# Side-chain replacements in a minibinder against ribosomal protein uL14m

The target was uL14m of *Exophiala viscosa*, a protein of the large mitochondrial ribosomal subunit. Its site comprised β-strands bearing a hydrophobic patch, bordered by loops rich in basic residues.

Target sequence: MIQLKTLLNCIDNSGAAIVECVAVMRKKTQHARIGDRIIVVVQKQRSFGPDNPGGSSLGIANKVRRGDIRHAVVVRAKKEQQRKDGGLIRFDDNACVLINKNGDPIGTRLSSMVGAELRDKKWSKILSLAPMHI

Starting 94-residue minibinder: SRDAEIERDFQIDYKAARYLIDLIRAGDVDQDELQAVLNAFELMVDYVRELPVNVNKIIEIIREFIELLREKGEEEELREAERILEKALEVKNQ

Folding the sequences together gives this model.
């Protein structure tokens, strides 16, 4: 269950590796599901962005730093969620994508799959960057 | 250590509250953002009860938010922020 202080993997190329949930938007219970907007603090930044794994000095600077506060969208959750077809979905980890306050992804690529629930929440920009949704 | 954990958690919640206050000041009022600030204040008051190093810092940001709430005309949230301020002042005066 994603709640306050839950750690999430950041799967975009914004520069964040691990983030911590500090607030859940639009929910009184402060429990987040796939497609929910949350506020996170960057706990671990990547040494180099996903597009520059070799650490080139000519490389792309991270767009976020450790300690930054950002909006994020939950894209995978360990907690089972029932889908409209009656099926249950559960991922092996909790994952998110960083966005600005307007809802636009900070990064330009996602490295792994996202939950299909993002379509129902109209996160179309995130869906367009993902290699797969399930 | 326990004190280092409390200080870390305080600073995280302080940064989150600051971020949200800046968003609210710059744009339209979002009731979820107001509530998230109030929740962060409640947590920070709990932290300063145990480790009062930052009690003046929480008082200052609550007062700033109270002024913002007055400007925005948010009466219910204003009363809640004032209640939280009272709790923080009680901690300071111990």
């Amino acid at each position: 269950m994603i709640q306050l202080k839950t750690l999430l993997n950041c799967i975009d190329n914004s520069g964040a590796a691990i983030v911590e949930c500090v607030a859940v938007m639009r929910k009184k219970t402060q429990h987040a599901r796939i497609g929910d907007r949350i506020i996170v603090v960057v706990q671990k930044q990547r040494s180099f962005g996903p597009d520059n794994p070799g650490g080139s000095s000519l490389g792309i600077a991270n767009k976020v730093r450790r300690g930054d506060i950002r909006h994020a969208v939950v894209v995978r959750a360990k907690k089972e969620q029932q889908r409209k077809d009656g099926g249950l979905i559960r991922f092996d980890d909790n994952a998110c994508v960083l966005i600005n306050k307007n809802g636009d992804p900070i990064g330009t690529r996602l490295s792994s799959m996202v939950g299909a629930e993002l379509r129902d929440k109209k996160w179309s920009k995130i869906l367009s960057l993902a290699p797969m949704h399930i | 250590s326990r004190d280092a954990e409390i200080e870390r958690d305080f600073q995280i919640d302080y940064k989150a509250a600051r971020y949200l206050i800046d968003l609210i000041r710059a744009g339209d009022v979002d009731q979820d953002e107001l509530q998230a600030v109030l929740n962060a204040f409640e947590l920070m008051v709990d932290y300063v009860r145990e480790l009062p190093v930052n009690v003046n810092k929480i008082i200052e940001i609550i007062r700033e938010f109270i002024e913002l709430l007055r400007e925005k005309g948010e009466e219910e949230e204003l009363r809640e922020a004032e209640r939280i301020l009272e709790k923080a002042l009680e901690v300071k005066n111990q």

The binder initially laid helix 1 across target Val22, Ile39, Ile69 and His71, while helix 2 reached target Arg26. All structures and outcomes were computed rather than measured, with each effect judged by comparing predicted interfaces.

## Round 1: D32L

Binder Asp32, in helix 2, rested against target Arg26 and was replaced with leucine. Predicted affinity decreased, and the starting design was retained. The variant could not be placed reliably on the target. Losing a negative charge beside a basic loop may have been costly in this sequence.

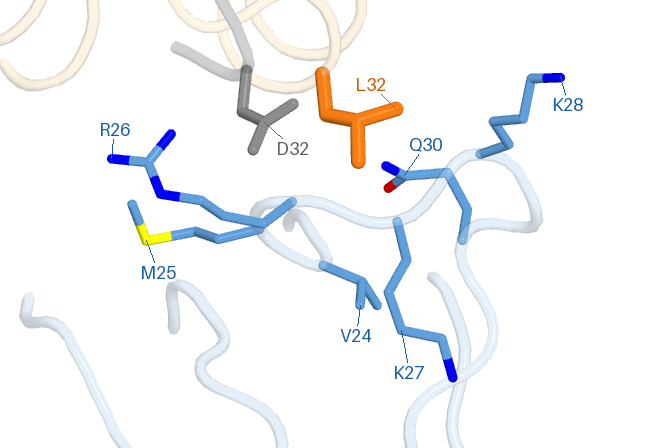
D32L near target Met25, Arg26 and Lys27, with the old side chain gray, the new one orange and target residues blue. Each close-up shows one of several predicted models, with close polar atoms joined by dashes; the text goes by what most predictions agree on, which may be fewer bonds.

## Round 2: K15R, Y19M and L23E

In helix 1, Lys15 had touched target Ile69, and Leu23 target Lys101. Binder Tyr19 had contacted target Ile69 and His71, hydrogen-bonding to the latter. Together, the replacements were predicted to boost binding greatly, giving the best design so far.

Arg15 kept its predecessor's contact and hydrogen-bonded to the backbone of target Gly67. Met19 lay across target Ile39, Ile69 and His71, while Glu23 hydrogen-bonded to target His71 and rested against Lys101. Elsewhere, binder Asp30 gained a salt bridge with target Arg37, binder Asp32 left target Arg26, and binder Arg8 approached the like-charged target Lys5. A flexible nonpolar chain on the patch and an acid at its basic edge plausibly helped, but no single replacement could be credited.

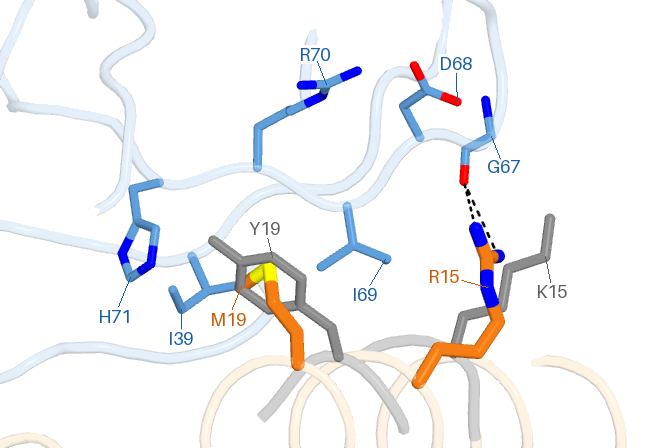
Y19M and K15R with target Ile39, Gly67, Ile69 and His71.

## Round 3: M19Y and Q31K

Binder Met19, which spanned target Ile39, Ile69 and His71, reverted to tyrosine. Gln31 in helix 2, which had no lasting contact, became lysine. By the model, this variant was less likely to bind, and it was set aside.

Tyr19 missed target Ile39, which binder Leu20 now touched, and Lys31 only grazed target Lys27. The rigid ring may have followed the surface less well than methionine.

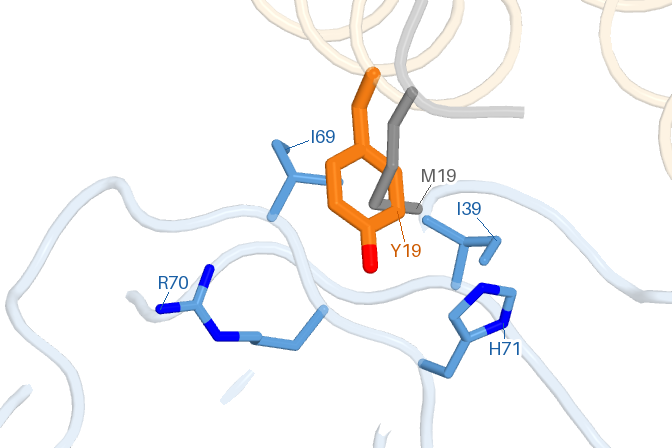
M19Y with target Ile39, Ile69 and His71.

## Round 4: A16R

Ala16 in helix 1, lightly touching target Val22, Ile39 and Ile69, became arginine. Predicted affinity fell sharply, so alanine stayed. No dependable complex emerged, probably because a long, charged side chain could not be buried against this nonpolar patch.

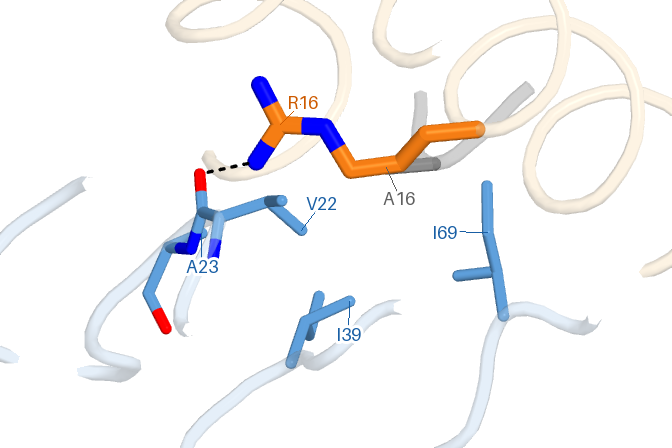
A16R with target Val22, Ile39 and Ile69.

## Round 5: I12P and L20I

Ile12 and Leu20, both in helix 1, contacted target Val22 and Met25, respectively. Changing them to proline and isoleucine was predicted to diminish binding greatly, and neither change was kept. The binding mode became uncertain. Proline lacks the backbone NH needed for helical hydrogen bonding and was the likelier cause, although it was not tested alone.

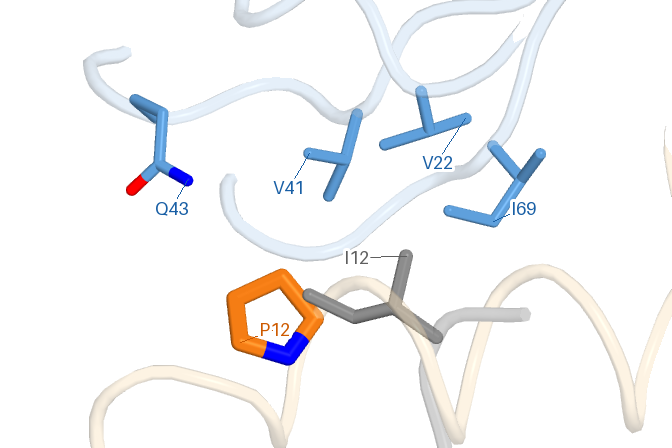
I12P with target Val22, Val41 and Ile69.

## Round 6: R15N, L20I and N39L

Binder Arg15 had engaged target Gly67 and Ile69, and Leu20 had touched target Met25. Asn39 in helix 2 had brushed target Gln30. With all three replaced, the design was far less likely to bind, by the model, and was dropped.

Its placement was unresolved. Asparagine may have been too short to reach the target backbone, but L20I, shared with the previous round, could also have contributed.

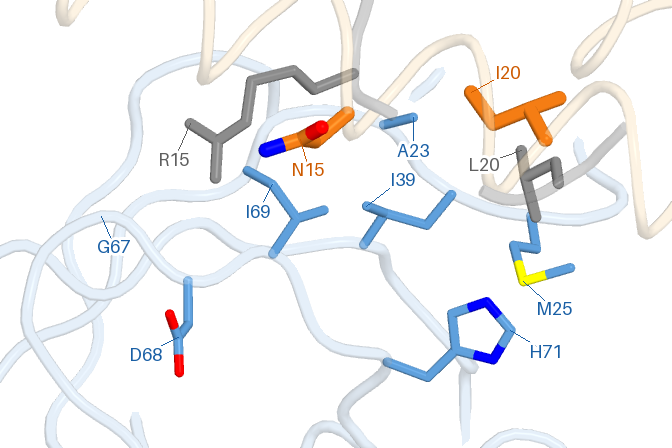
R15N and L20I with target Met25, Ile39, Gly67 and Ile69.

## Round 7: E23D, D32E and E80Y

Binder Glu23, against target His71 and Lys101, was shortened, and binder Asp32, on target Met25, was lengthened. Glu80 in helix 4, without a stable target partner, became tyrosine. A large decrease in predicted affinity followed, and the set was discarded.

Asp23 retained the hydrogen bond to target His71 and the Lys101 contact, losing only its packing against the histidine. Glu32 even added a salt bridge with target Arg37. These contacts did not explain so large a loss.

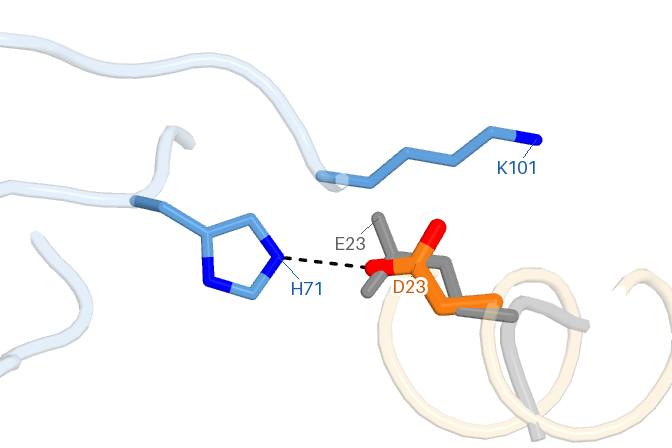
E23D with target His71 and Lys101.

## Round 8: E23R and A36V

Arginine replaced binder Glu23, the hydrogen-bond partner of target His71, and valine replaced Ala36 in helix 2, which touched target Met25. The pair was predicted to diminish binding severely and was not adopted. No reliable arrangement was found. Repulsion from target Lys101 was a plausible cause, as was crowding by the branched valine.

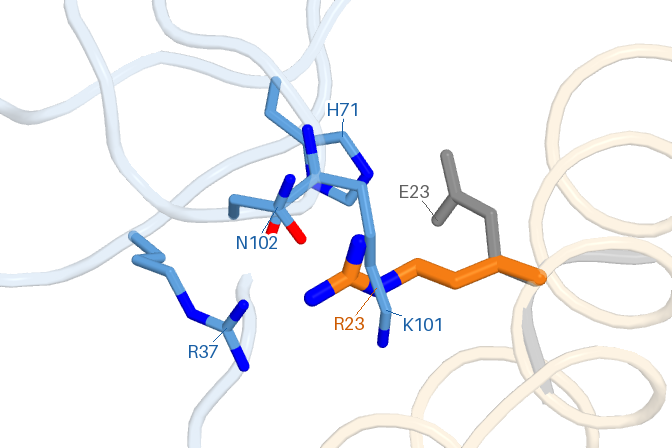
E23R, overlaid on the earlier design's pose, with target His71 and Lys101.

## Round 9: D32L

In the best design so far, Asp32 lay against target Met25, and it was again changed to leucine. Predicted affinity increased, and the replacement was carried forward.

Leu32 contacted target Met25, Arg26 and Lys27, probably exploiting the methionine and the aliphatic stems of the basic residues. The same replacement had been unfavorable in round 1, so its value depended on the round 2 changes, which may have shifted how helix 2 met this loop.

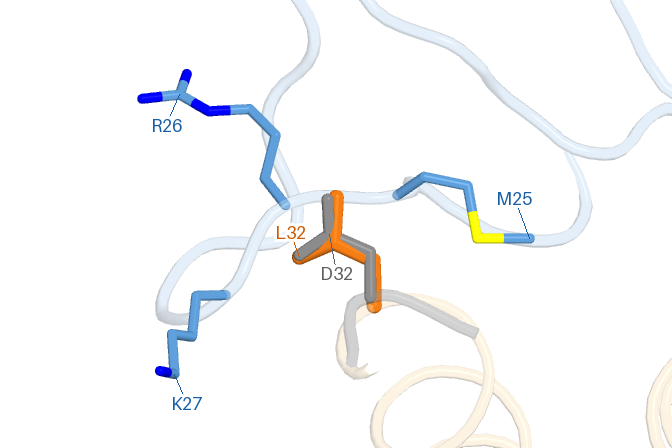
D32L with target Met25, Arg26 and Lys27.

## Round 10: A16V and E33A

Binder Ala16, just reaching target Val22, Ile39 and Ile69, became valine. Glu33 in helix 2, which touched target Met25 and formed a salt bridge with Arg37, became alanine. The variant was more likely to bind, by the model, and became the best design so far.

Val16 sat against all three patch residues, whereas Ala33 only skimmed target Met25. Binder Leu20 moved from target Met25 to Ile39, and binder Ile12 and Ala36 lost contact with target Val41 and Met25, respectively. Better filling of the patch may have outweighed the lost salt bridge, although the two replacements were not separated.

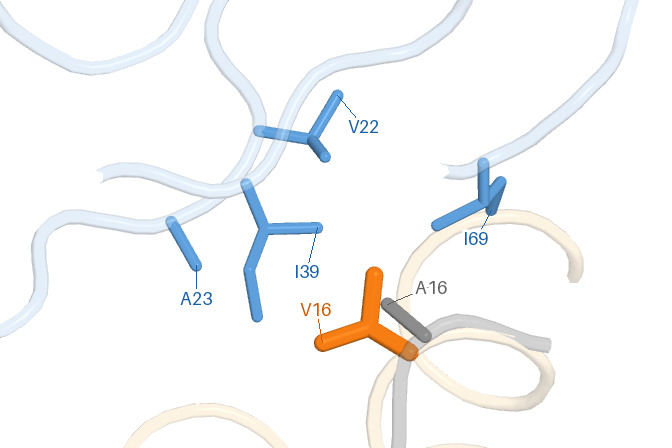
A16V with target Val22, Ile39 and Ile69.

## Round 11: D13Q and E60D

Asp13 in helix 1 had marginal contact with target Val22, and Glu60 in helix 3 had no persistent partner. Replacing them left predicted affinity essentially unchanged, and the variant was not kept. Gln13 hydrogen-bonded to the backbone of target Val22, a gain perhaps offset by lost bonds to water.

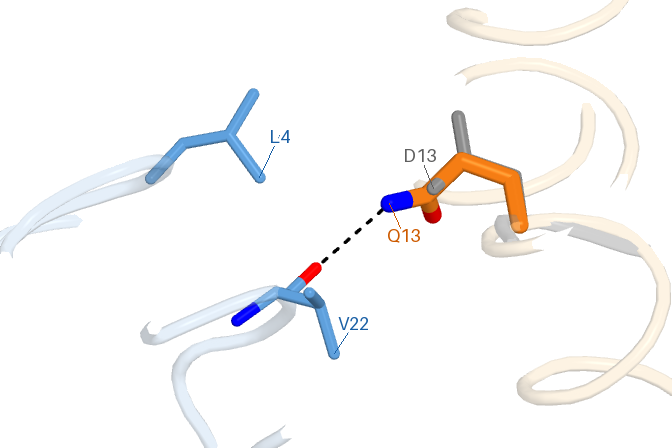
D13Q with target Leu4 and Val22.

## Round 12: I12K

Lysine replaced binder Ile12, which rested on target Val22. This was predicted to diminish binding, so isoleucine remained.

Lys12 formed a salt bridge with target Glu20, while binder Arg8 lost its own bridge to that residue and its proximity to target Lys5. The design apparently traded one ion pair for another while giving up a hydrophobic contact.

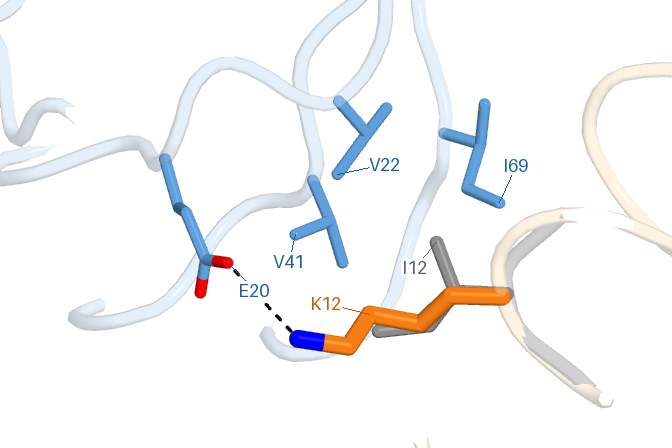
I12K with target Glu20 and Val22.

## Round 13: Q31K and I58L

Gln31 in helix 2 and Ile58 in helix 3, neither in regular contact with the target, became lysine and leucine. Predicted affinity stayed about level, and the best design so far stood. Neither new residue engaged the target. This tolerance of Q31K suggested that M19Y had caused the loss in round 3, albeit in a different background.

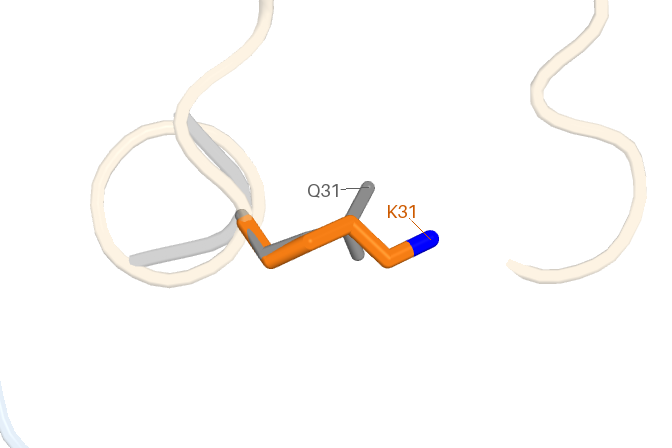
Q31K, with no target residue near enough to be drawn.

## Round 14: V16K and L32F

Binder Val16, on target Val22, Ile39 and Ile69, became lysine, and binder Leu32, on the target's Met25–Lys27 loop, became phenylalanine. Predicted affinity dropped steeply, and both were rejected. The complex could not be modelled with confidence. As with A16R, burying a charge was the probable problem, though the bulkier ring may have added to it.

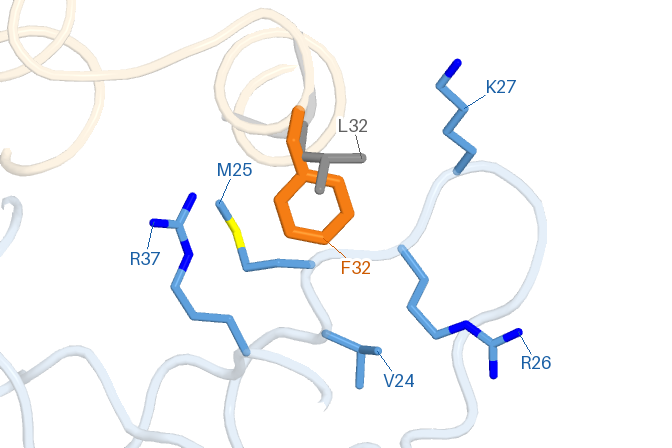
L32F, superimposed on the earlier design's pose, with target Met25, Arg26 and Lys27.

## Round 15: R8Y, E23R and D30R

Arg8 in helix 1 had paired with target Glu20, and Asp30 in the following loop with target Arg37. Binder Glu23 had contacted target His71 and Lys101. The triple replacement was much less likely to bind, by the model, and was abandoned. It had no well-defined position, plausibly because both salt bridges were removed and two new arginines faced basic residues.

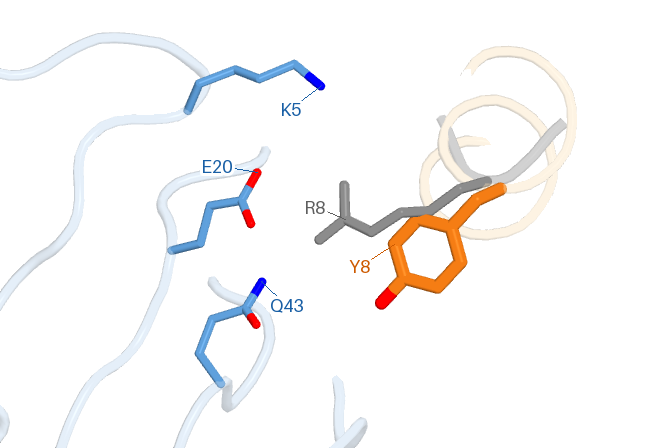
R8Y, placed on the earlier design's pose, with target Lys5, Glu20 and Gln43.

## Round 16: D9K, D13T and L20R

Along helix 1, Asp9 formed a salt bridge with target Lys5, Asp13 grazed target Val22, and Leu20 covered target Ile39. Their replacement greatly decreased predicted affinity and was not retained. No trustworthy geometry resulted. Lys9 may have repelled target Lys5, and Arg20 would have brought charge to a nonpolar contact near target Arg37.

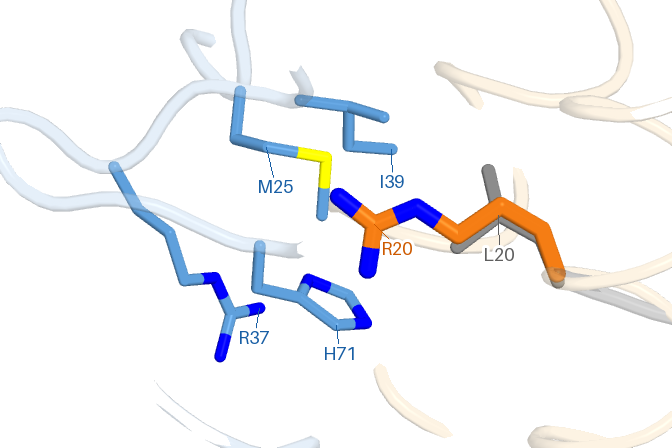
L20R, overlaid on the earlier design's pose, with target Met25, Arg37 and Ile39.

## Round 17: D9T, E23K and L43Q

Binder Asp9, paired with target Lys5, became threonine, and Glu23, beside target His71 and Lys101, became lysine. Leu43 in helix 2, faintly touching target Leu4, became glutamine. The combination was predicted to diminish binding strongly and was discarded. Its contacts could not be assigned, but removing two acids that faced target lysines offered a likely explanation.

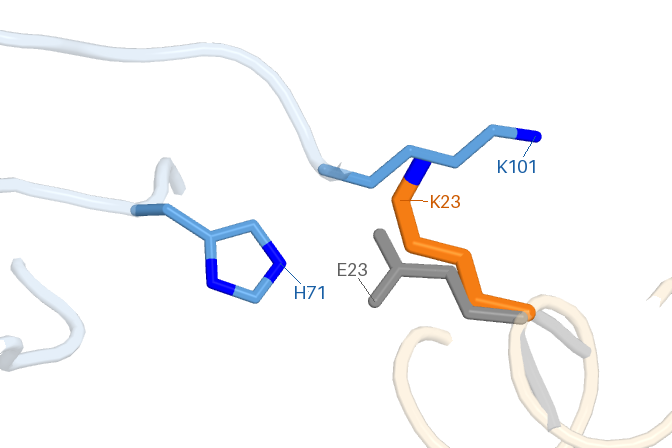
E23K, superimposed on the earlier design's pose, with target His71 and Lys101.

## The design with K15R, A16V, Y19M, L23E, D32L and E33A

The best design overall combined the replacements of rounds 2, 9 and 10. Its interface was confidently modelled, and its predicted affinity was far above that of the start.

Final sequence: SRDAEIERDFQIDYRVARMLIDEIRAGDVDQLALQAVLNAFELMVDYVRELPVNVNKIIEIIREFIELLREKGEEEELREAERILEKALEVKNQ

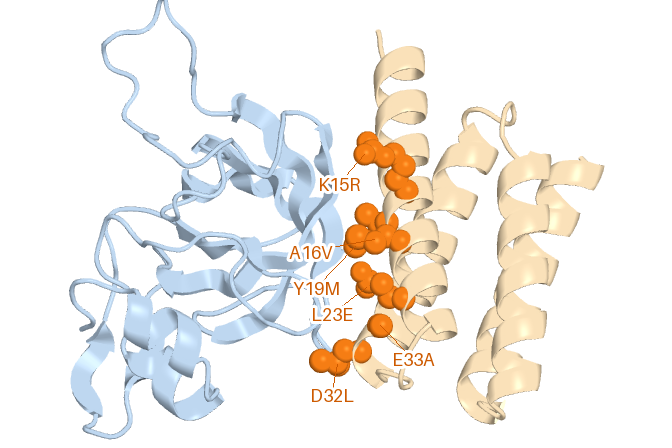
The whole final complex, with the target pale blue, the binder pale orange and side chains differing from the start as orange spheres.

The predictions favored a nonpolar face on helix 1, with binder Ile12, Val16, Met19 and Leu20 covering target Val22, Ile39 and Ile69. A compact side chain suited position 16, and a flexible one appeared to suit position 19. Binder Leu32 extended the interface to the target's Met25–Lys27 loop, but helped only after helix 1 had changed.

Around this core, the favored designs paired binder Arg8 with target Glu20 and binder Arg15 with the target Gly67 backbone. The binder's acids Asp9, Glu23 and Asp30 met target Lys5, His71 and Arg37, respectively. The predictions disfavored positive charge at binder positions 12 and 16. On the less direct evidence of combined replacements, they also argued against arginine or isoleucine at position 20, proline within helix 1, shorter side chains at positions 15 and 23, and removing or reversing those three acids along the target's basic rim.